The target is the CBM21 domain of GSY2-interacting protein PIG2 from Saccharomyces cerevisiae: LNLSRGRPVFLQEITLLTGFHNMVIIGKVFVKNIYFDKKIIVRYTWDAWRTFHESECVYFSNANGILPGSNMDIFKFSIDDIHNPNDKDSNISQLEFCIQYLTWGVDRSRKEYWDNNDSANYKID

The starting design is a 64-residue minibinder: LNPGDKVSIELEARLVLGPDENGVEGMVTTYTLRIFVNGRLYEKFRSYSPAKFRKRVREARKKQ

The two are predicted to dock like this:
């Protein structure tokens, strides 16, 4: 496992949990500390990018326990859009997503990075 | 499992970095089925295979 992909943003994990009364989708993203101001957005789709939605990540913790010395933080996101339960094939729906990281310096410097799984986007059945 | 028992299931798909079942590094999806009877965990099934997972889920749903 090469955790030093050289990217300032990349997926740590995502969990899709379905049962009881609802669907719960929670993920975590590693983010390199470049500037203090950060915005991390997950773009996702259920329909092969015919439409898409966005979820903004919130700070969760530093990454020292997992990536010692990396100068990275962990951000958390959730996806609250419920796939239509009346769909005949809802149990095999595919979630696709990518991650955008924007950060700003005090001098109005702006940097933008993406984690799109090497241009194939992340996909979960 | 008795007549009248309340059976519910929970499905989980978790995508993480790590070795797959053959030791190959990459993004790996793990599927977990949890069966609850009267609110208590009765059985847990975990697989890397979506086909085996879907088959096991179908069997569990017949018991709801």
């Amino acid at each position: 496992l090469n955790l030093s992909r050289g990217r300032p943003v990349f997926l740590q994990e995502i969990t899709l949990l379905t049962g009881f009364h609802n669907m719960v989708i929670i993920g975590k993203v590693f983010v390199k500390n470049i500037y203090f101001d950060k915005k991390i957005i997950v773009r996702y789709t259920w329909d092969a990018w015919r439409t898409f939605h966005e979820s903004e990540c919130v700070y969760f913790s530093n990454a020292n326990g997992i990536l010692p010395g990396s100068n990275m933080d962990i951000f958390k996101f959730s996806i609250d859009d419920i796939h239509n339960p009346n769909d005949k094939d809802s149990n095999i729906s595919q979630l696709e997503f990518c991650i955008q990281y924007l950060t700003w310096g005090v001098d109005r410097s702006r940097k933008e990075y993406w984690d799109n799984n090497d241009s194939a986007n992340y996909k979960i059945d | 499992l008795n007549p009248g028992d309340k059976v519910s299931i929970e499905l989980e798909a978790r995508l993480v970095l790590g070795p797959d079942e053959n030791g190959v590094e990459g993004m790996v999806t793990t599927y977990t089925l949890r069966i609850f009877v009267n609110g208590r965990l009765y059985e847990k099934f975990r697989s890397y295979s979506p086909a085996k997972f879907r088959k096991r889920v179908r069997e569990a749903r017949k018991k709801q």

The site centres on a target strand running through Glu13, Ile14, Thr15, Leu16, Leu17 and Thr18. The binder's first strand pairs with it, with binder Leu11, Ala13 and Leu15 making backbone hydrogen bonds to target Thr18, Leu16 and Ile14, respectively.

All structures and outcomes here are computed predictions, not laboratory measurements. Each variant is made from, and compared with, the best design so far, called the template.

What does E12H + R14L + L15E do to the starting design?

Result: Computed binding goes down sharply, and the binder can no longer be placed reliably. In the template, binder Glu12 rests on target Thr15 and Leu17, Arg14 forms a salt bridge with target Glu13, and Leu15 covers target Ile14. Removing the bridge and putting a charge against a hydrophobic residue could both contribute.

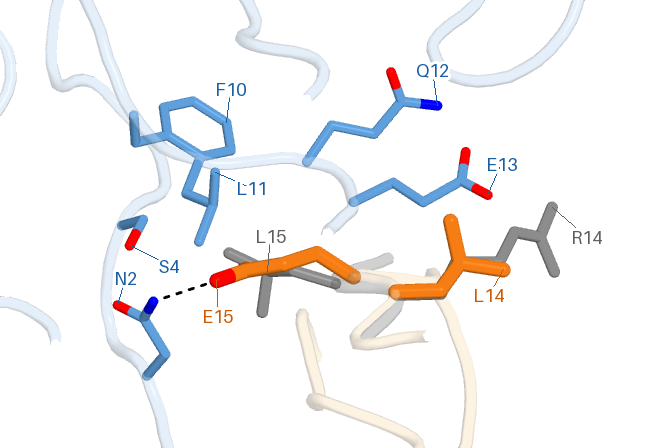
L15E and R14L near target Phe10 to Glu13, with the template overlaid on the new pose, old side chains gray, new ones orange and target residues blue. These views use one predicted model apiece and draw its polar contacts as dashes; a bond that most other predictions lack is treated as absent in the text.

How does R14Y + R61Q compare?

Result: The modelled interaction gets much weaker, leaving no trustworthy pose. Tyrosine cannot replace the charge that binder Arg14 offers target Glu13. Arg61, on the binder's helix, only grazes target Asn91, so the lost salt bridge is the likelier cause.

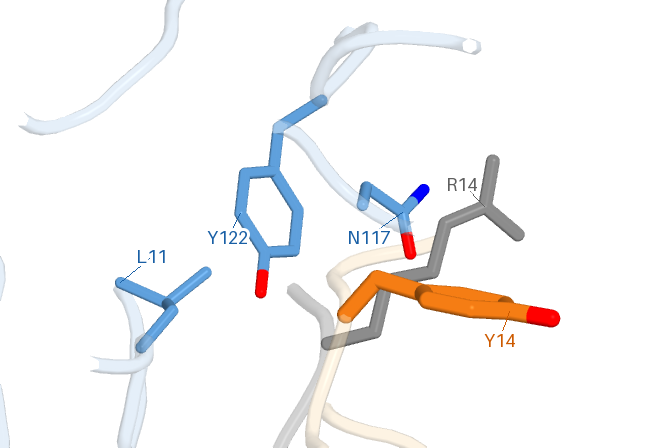
R14Y with target Leu11, Asn117 and Tyr122, the template overlaid on the new pose.

What follows from E12Y + V16L?

Result: The pair is predicted to destabilize the complex severely, and the pose becomes uncertain. Binder Glu12 lies against target Thr15 and Leu17 in the template, and Val16 against target Glu13. Both replacements are larger, but these contacts do not explain so great a loss.

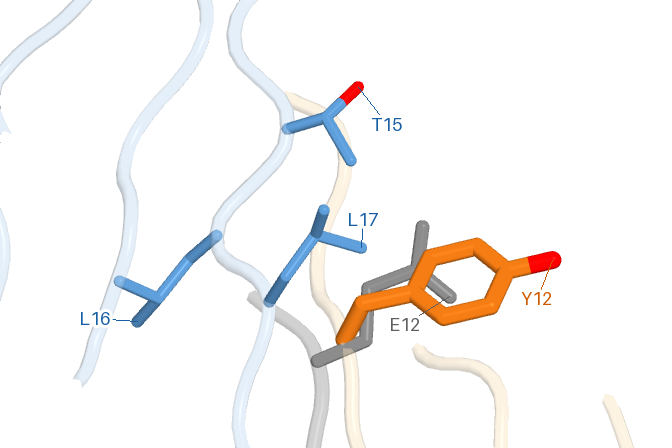
E12Y beside target Thr15, Leu16 and Leu17.

What is the effect of I9R + A13I?

Result: Computed binding goes up, and this variant becomes the template. Binder Ile13 keeps alanine's backbone bond to target Leu16 while presenting more hydrophobic surface to target Ile124. Its branched side chain also suits a strand. Binder Leu11 now settles against target Thr18, whereas position 9 still only brushes target Thr18 and Gly19. Ile13 seems the likelier contributor, though it is not tested alone.

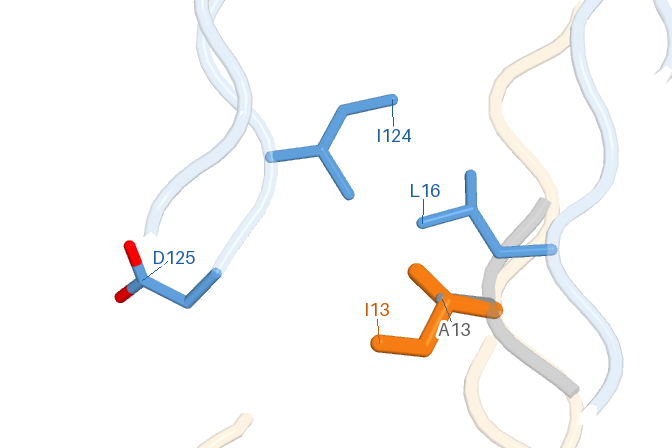
A13I beside target Leu16, Ile124 and Asp125.

How does the template respond to E12T + L15W + L17S?

Result: Computed binding holds about level, in a different pose, and the template stays. Binder Thr12 hydrogen-bonds to target Thr15. Trp15 spreads over target Leu11, Glu13 and Ile14, its backbone bond moving from target Ile14 to Gln12. Ser17 gives up leucine's contacts with target Phe10 and Gln12. Gains and losses may cancel.

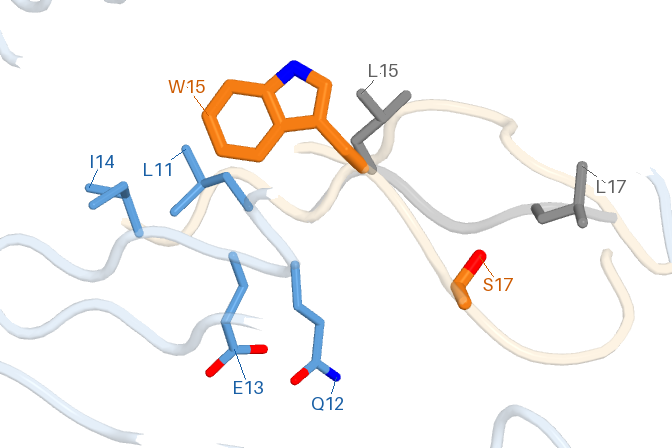
L15W and L17S near target Leu11 to Ile14, the template overlaid on the new pose.

What happens with S8F + L17A?

Result: The modelled interaction is about as strong as before, and neither mutation is kept. Binder Ala17 loses target Phe10 but retains the backbone bond to target Gln12. Phe8 touches target Gly19 as well as Phe20, and binder Glu25 gains a hydrogen bond to the backbone of target Leu1, perhaps making up the difference.

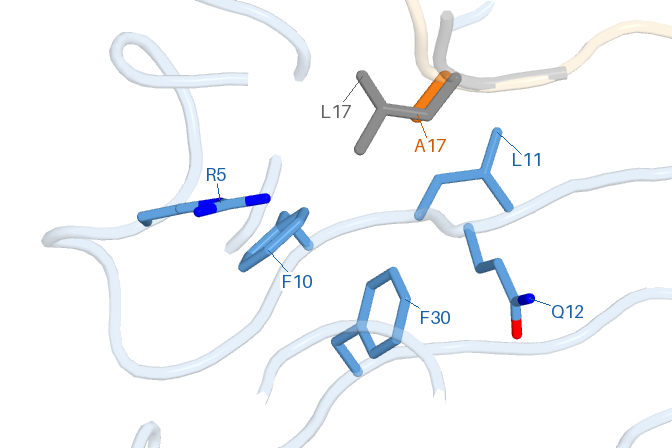
L17A near target Phe10, Leu11 and Gln12.

Where does V16F + E25F + P50K lead?

Result: These mutations are predicted to stabilize the complex greatly, and all enter the template. Binder Phe16 lays a broader surface than valine against target Glu13. The other two positions previously had no lasting contact. Now Phe25, on the second strand, meets the hydrophobic target residues Leu1 and Leu3, and Lys50, on the helix, forms a salt bridge with target Asp125. Extending the interface beyond the paired strand plausibly helps, but the credit cannot be divided.

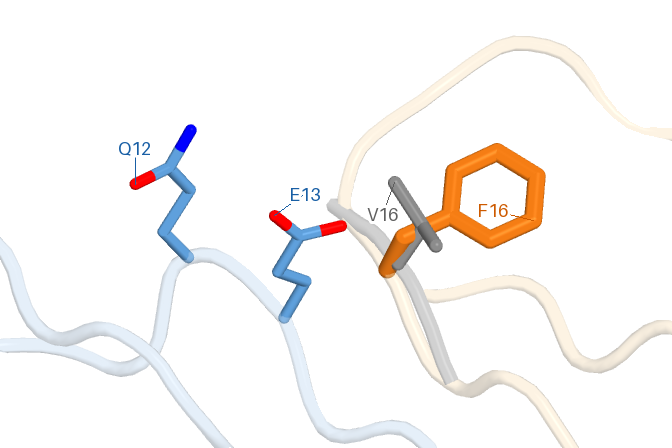
V16F beside target Gln12 and Glu13.

What does L11E + I13V change?

Result: Computed binding barely moves, so the template stands. Binder Glu11 keeps the bond to target Thr18, which uses the backbone and probably asks little of the side chain. Val13, branched and hydrophobic like isoleucine, still bonds to target Leu16 and touches target Ile124.

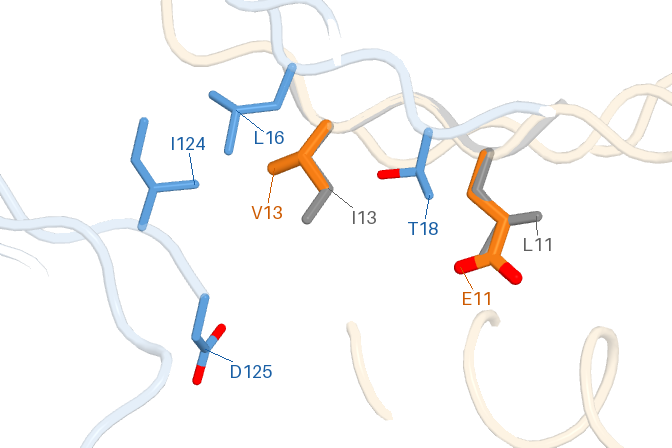
I13V and L11E near target Leu16, Thr18 and Ile124.

How does S8E + R9L fare?

Result: The modelled interaction gets slightly stronger, and both mutations are carried forward. Binder Glu8 rests on target Phe20 as serine did, Leu9 skims that ring, and binder Phe36 now meets it too. Binder Lys50 also packs against target Asp125. Fuller cover of the hydrophobic ring may explain the small gain.

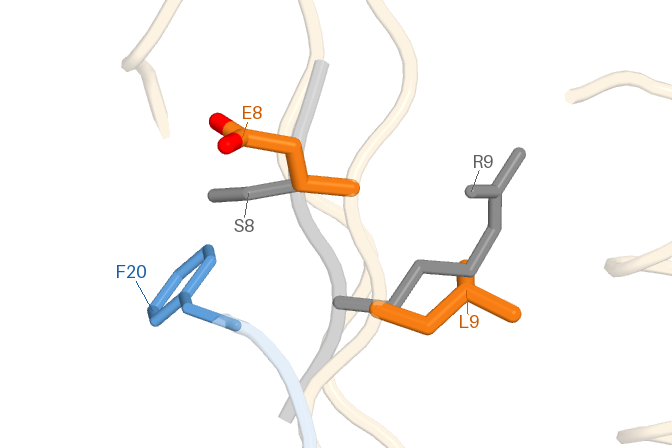
R9L and S8E beside target Phe20.

What comes of F16Y + L17P + F25W?

Result: Computed binding goes down. Binder Tyr16 stays on target Glu13, but Pro17 loses both target Phe10 and the backbone bond to target Gln12, and Trp25 leaves target Leu3. Further along, binder Ile13 shifts from target Ile124 to Leu16, and binder Glu8 and Met27 lose contacts. Proline has no backbone NH and fits strands poorly, so it may disturb the pairing.

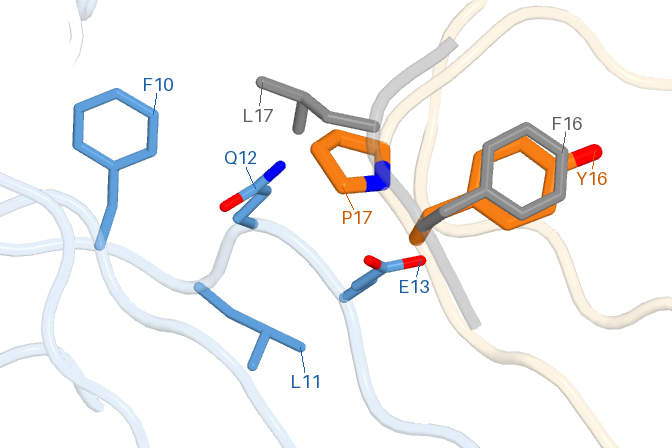
L17P and F16Y near target Phe10 to Glu13.

What is expected of R14G + K50R?

Result: The modelled interaction gets far weaker. Binder Gly14 cannot form the salt bridge to target Glu13, and binder Phe16 loses that residue too. Arg50 touches target Asp125 without lysine's salt bridge, while binder Arg61 approaches the like-charged target Lys88. Losing both bridges probably matters, and flexible glycine may also loosen the strand.

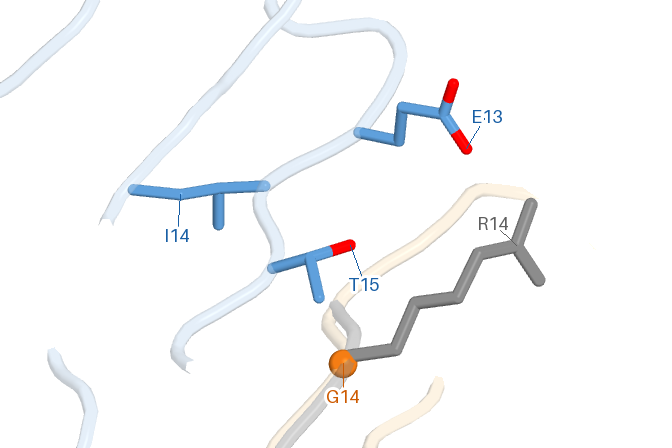
R14G beside target Glu13, Ile14 and Thr15.

How does L9I + L17R + S47T compare with the template?

Result: Predicted stability is essentially unchanged, and the variant is set aside. Binder Arg17 keeps leucine's contacts, reaches target Leu3, and hydrogen-bonds to target Tyr122 and the target Leu11 backbone. Binder Arg54 also pairs with target Asp125. However, Arg17 sits near the positive target Arg7, and binder Leu15 and Met27 lose packing, which may offset the gains. Binder positions 9 and 47 remain peripheral.

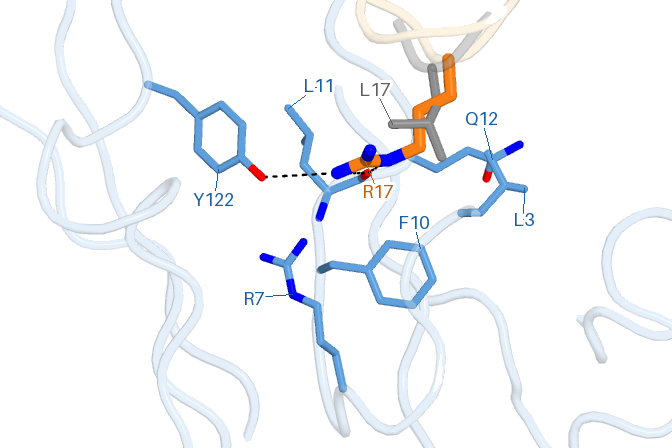
L17R among target Leu3, Arg7, Phe10 and Tyr122.

What does I13T + F16Y do?

Result: Computed binding stays about the same, and the template is retained. Binder Thr13 preserves the bond to target Leu16 and the contact with target Ile124, suggesting that a branched shape serves even when partly polar. Tyr16 lies on target Glu13 as phenylalanine did. Some packing on target Leu3, Phe20 and Tyr122 disappears at little apparent cost.

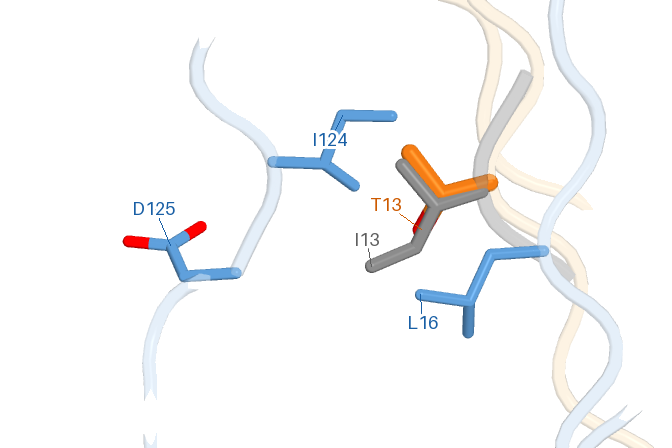
I13T beside target Leu16, Ile124 and Asp125.

What is the outcome of L15V + K50Y?

Result: The pair is predicted to destabilize the complex. Binder Val15 keeps its bond to target Ile14 but trades target Leu11 for Tyr122, which binder Met27 no longer touches. Tyr50 leans on target Lys123 and replaces the salt bridge to target Asp125 with a hydrogen bond. Either the shorter side chain or the lost charge could be responsible, even though binder Arg54 takes over the bridge.

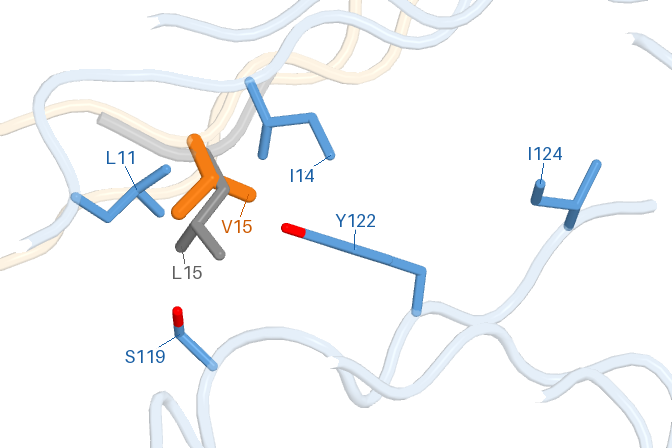
L15V among target Leu11, Ile14 and Tyr122.

What happens with F25W + R54K?

Result: The modelled interaction holds steady, and the template stays. Binder Trp25 covers target Leu3 as phenylalanine did, and position 54 has no lasting contact before or after. A new salt bridge from binder Arg61 to target Asp89 brings no evident net gain. With Trp25 and Tyr16 each tolerated in separate variants, proline looks the likeliest cause of the F16Y + L17P + F25W loss.

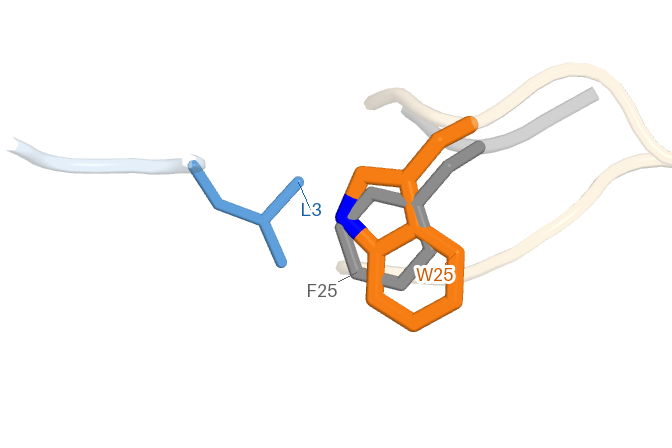
F25W beside target Leu3.

How does F16Q + F25H fare?

Result: Computed binding goes down. Binder Gln16 still touches target Glu13, but His25 does not hold target Leu3, and a new hydrogen bond from binder Glu10 to target His21 fails to compensate. Both mutations replace a hydrophobic ring with a smaller, more polar group, so either may contribute.

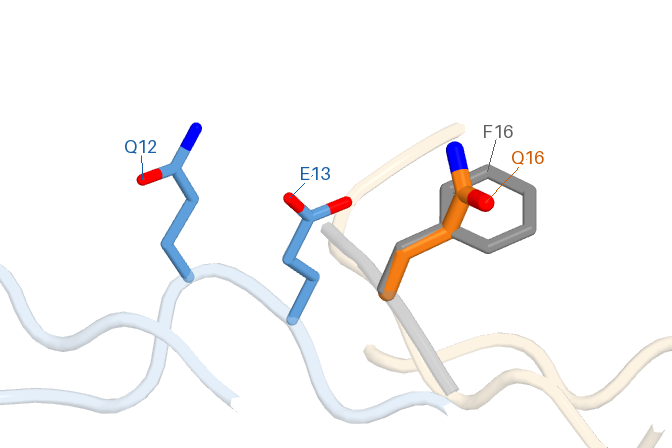
F16Q beside target Gln12 and Glu13.

The best design overall carries S8E + I9L + A13I + V16F + E25F + P50K relative to the start, with a confidently modelled interface and far stronger computed binding: LNPGDKVELELEIRLFLGPDENGVFGMVTTYTLRIFVNGRLYEKFRSYSKAKFRKRVREARKKQ

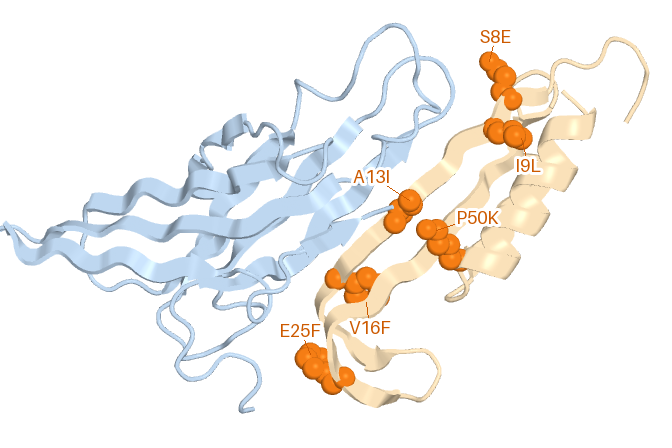
The whole complex, with the target pale blue, the binder pale orange and side chains that differ from the start as orange spheres.

Against this target, the predictions favor a binder strand whose positions 11, 13, 15 and 17 make backbone bonds to target Thr18, Leu16, Ile14 and Gln12. Along it, they favor a branched residue at 13 facing target Ile124, Arg14 paired with target Glu13, Leu15 over target Leu11 and Ile14, and an aromatic ring at 16. Beyond the strand, they favor a large hydrophobic ring at 25 for target Leu3, Lys50 for target Asp125 and, more modestly, cover for target Phe20. These preferences are inferred from combined mutations.

Binder positions 11 and 17 tolerate varied side chains, though proline at 17 appears unsuitable. The predictions also argue against making 16 and 25 both smaller and more polar, and against E12Y + V16L. Above all, they favor keeping binder Arg14, since every variant that replaces it has far weaker computed binding.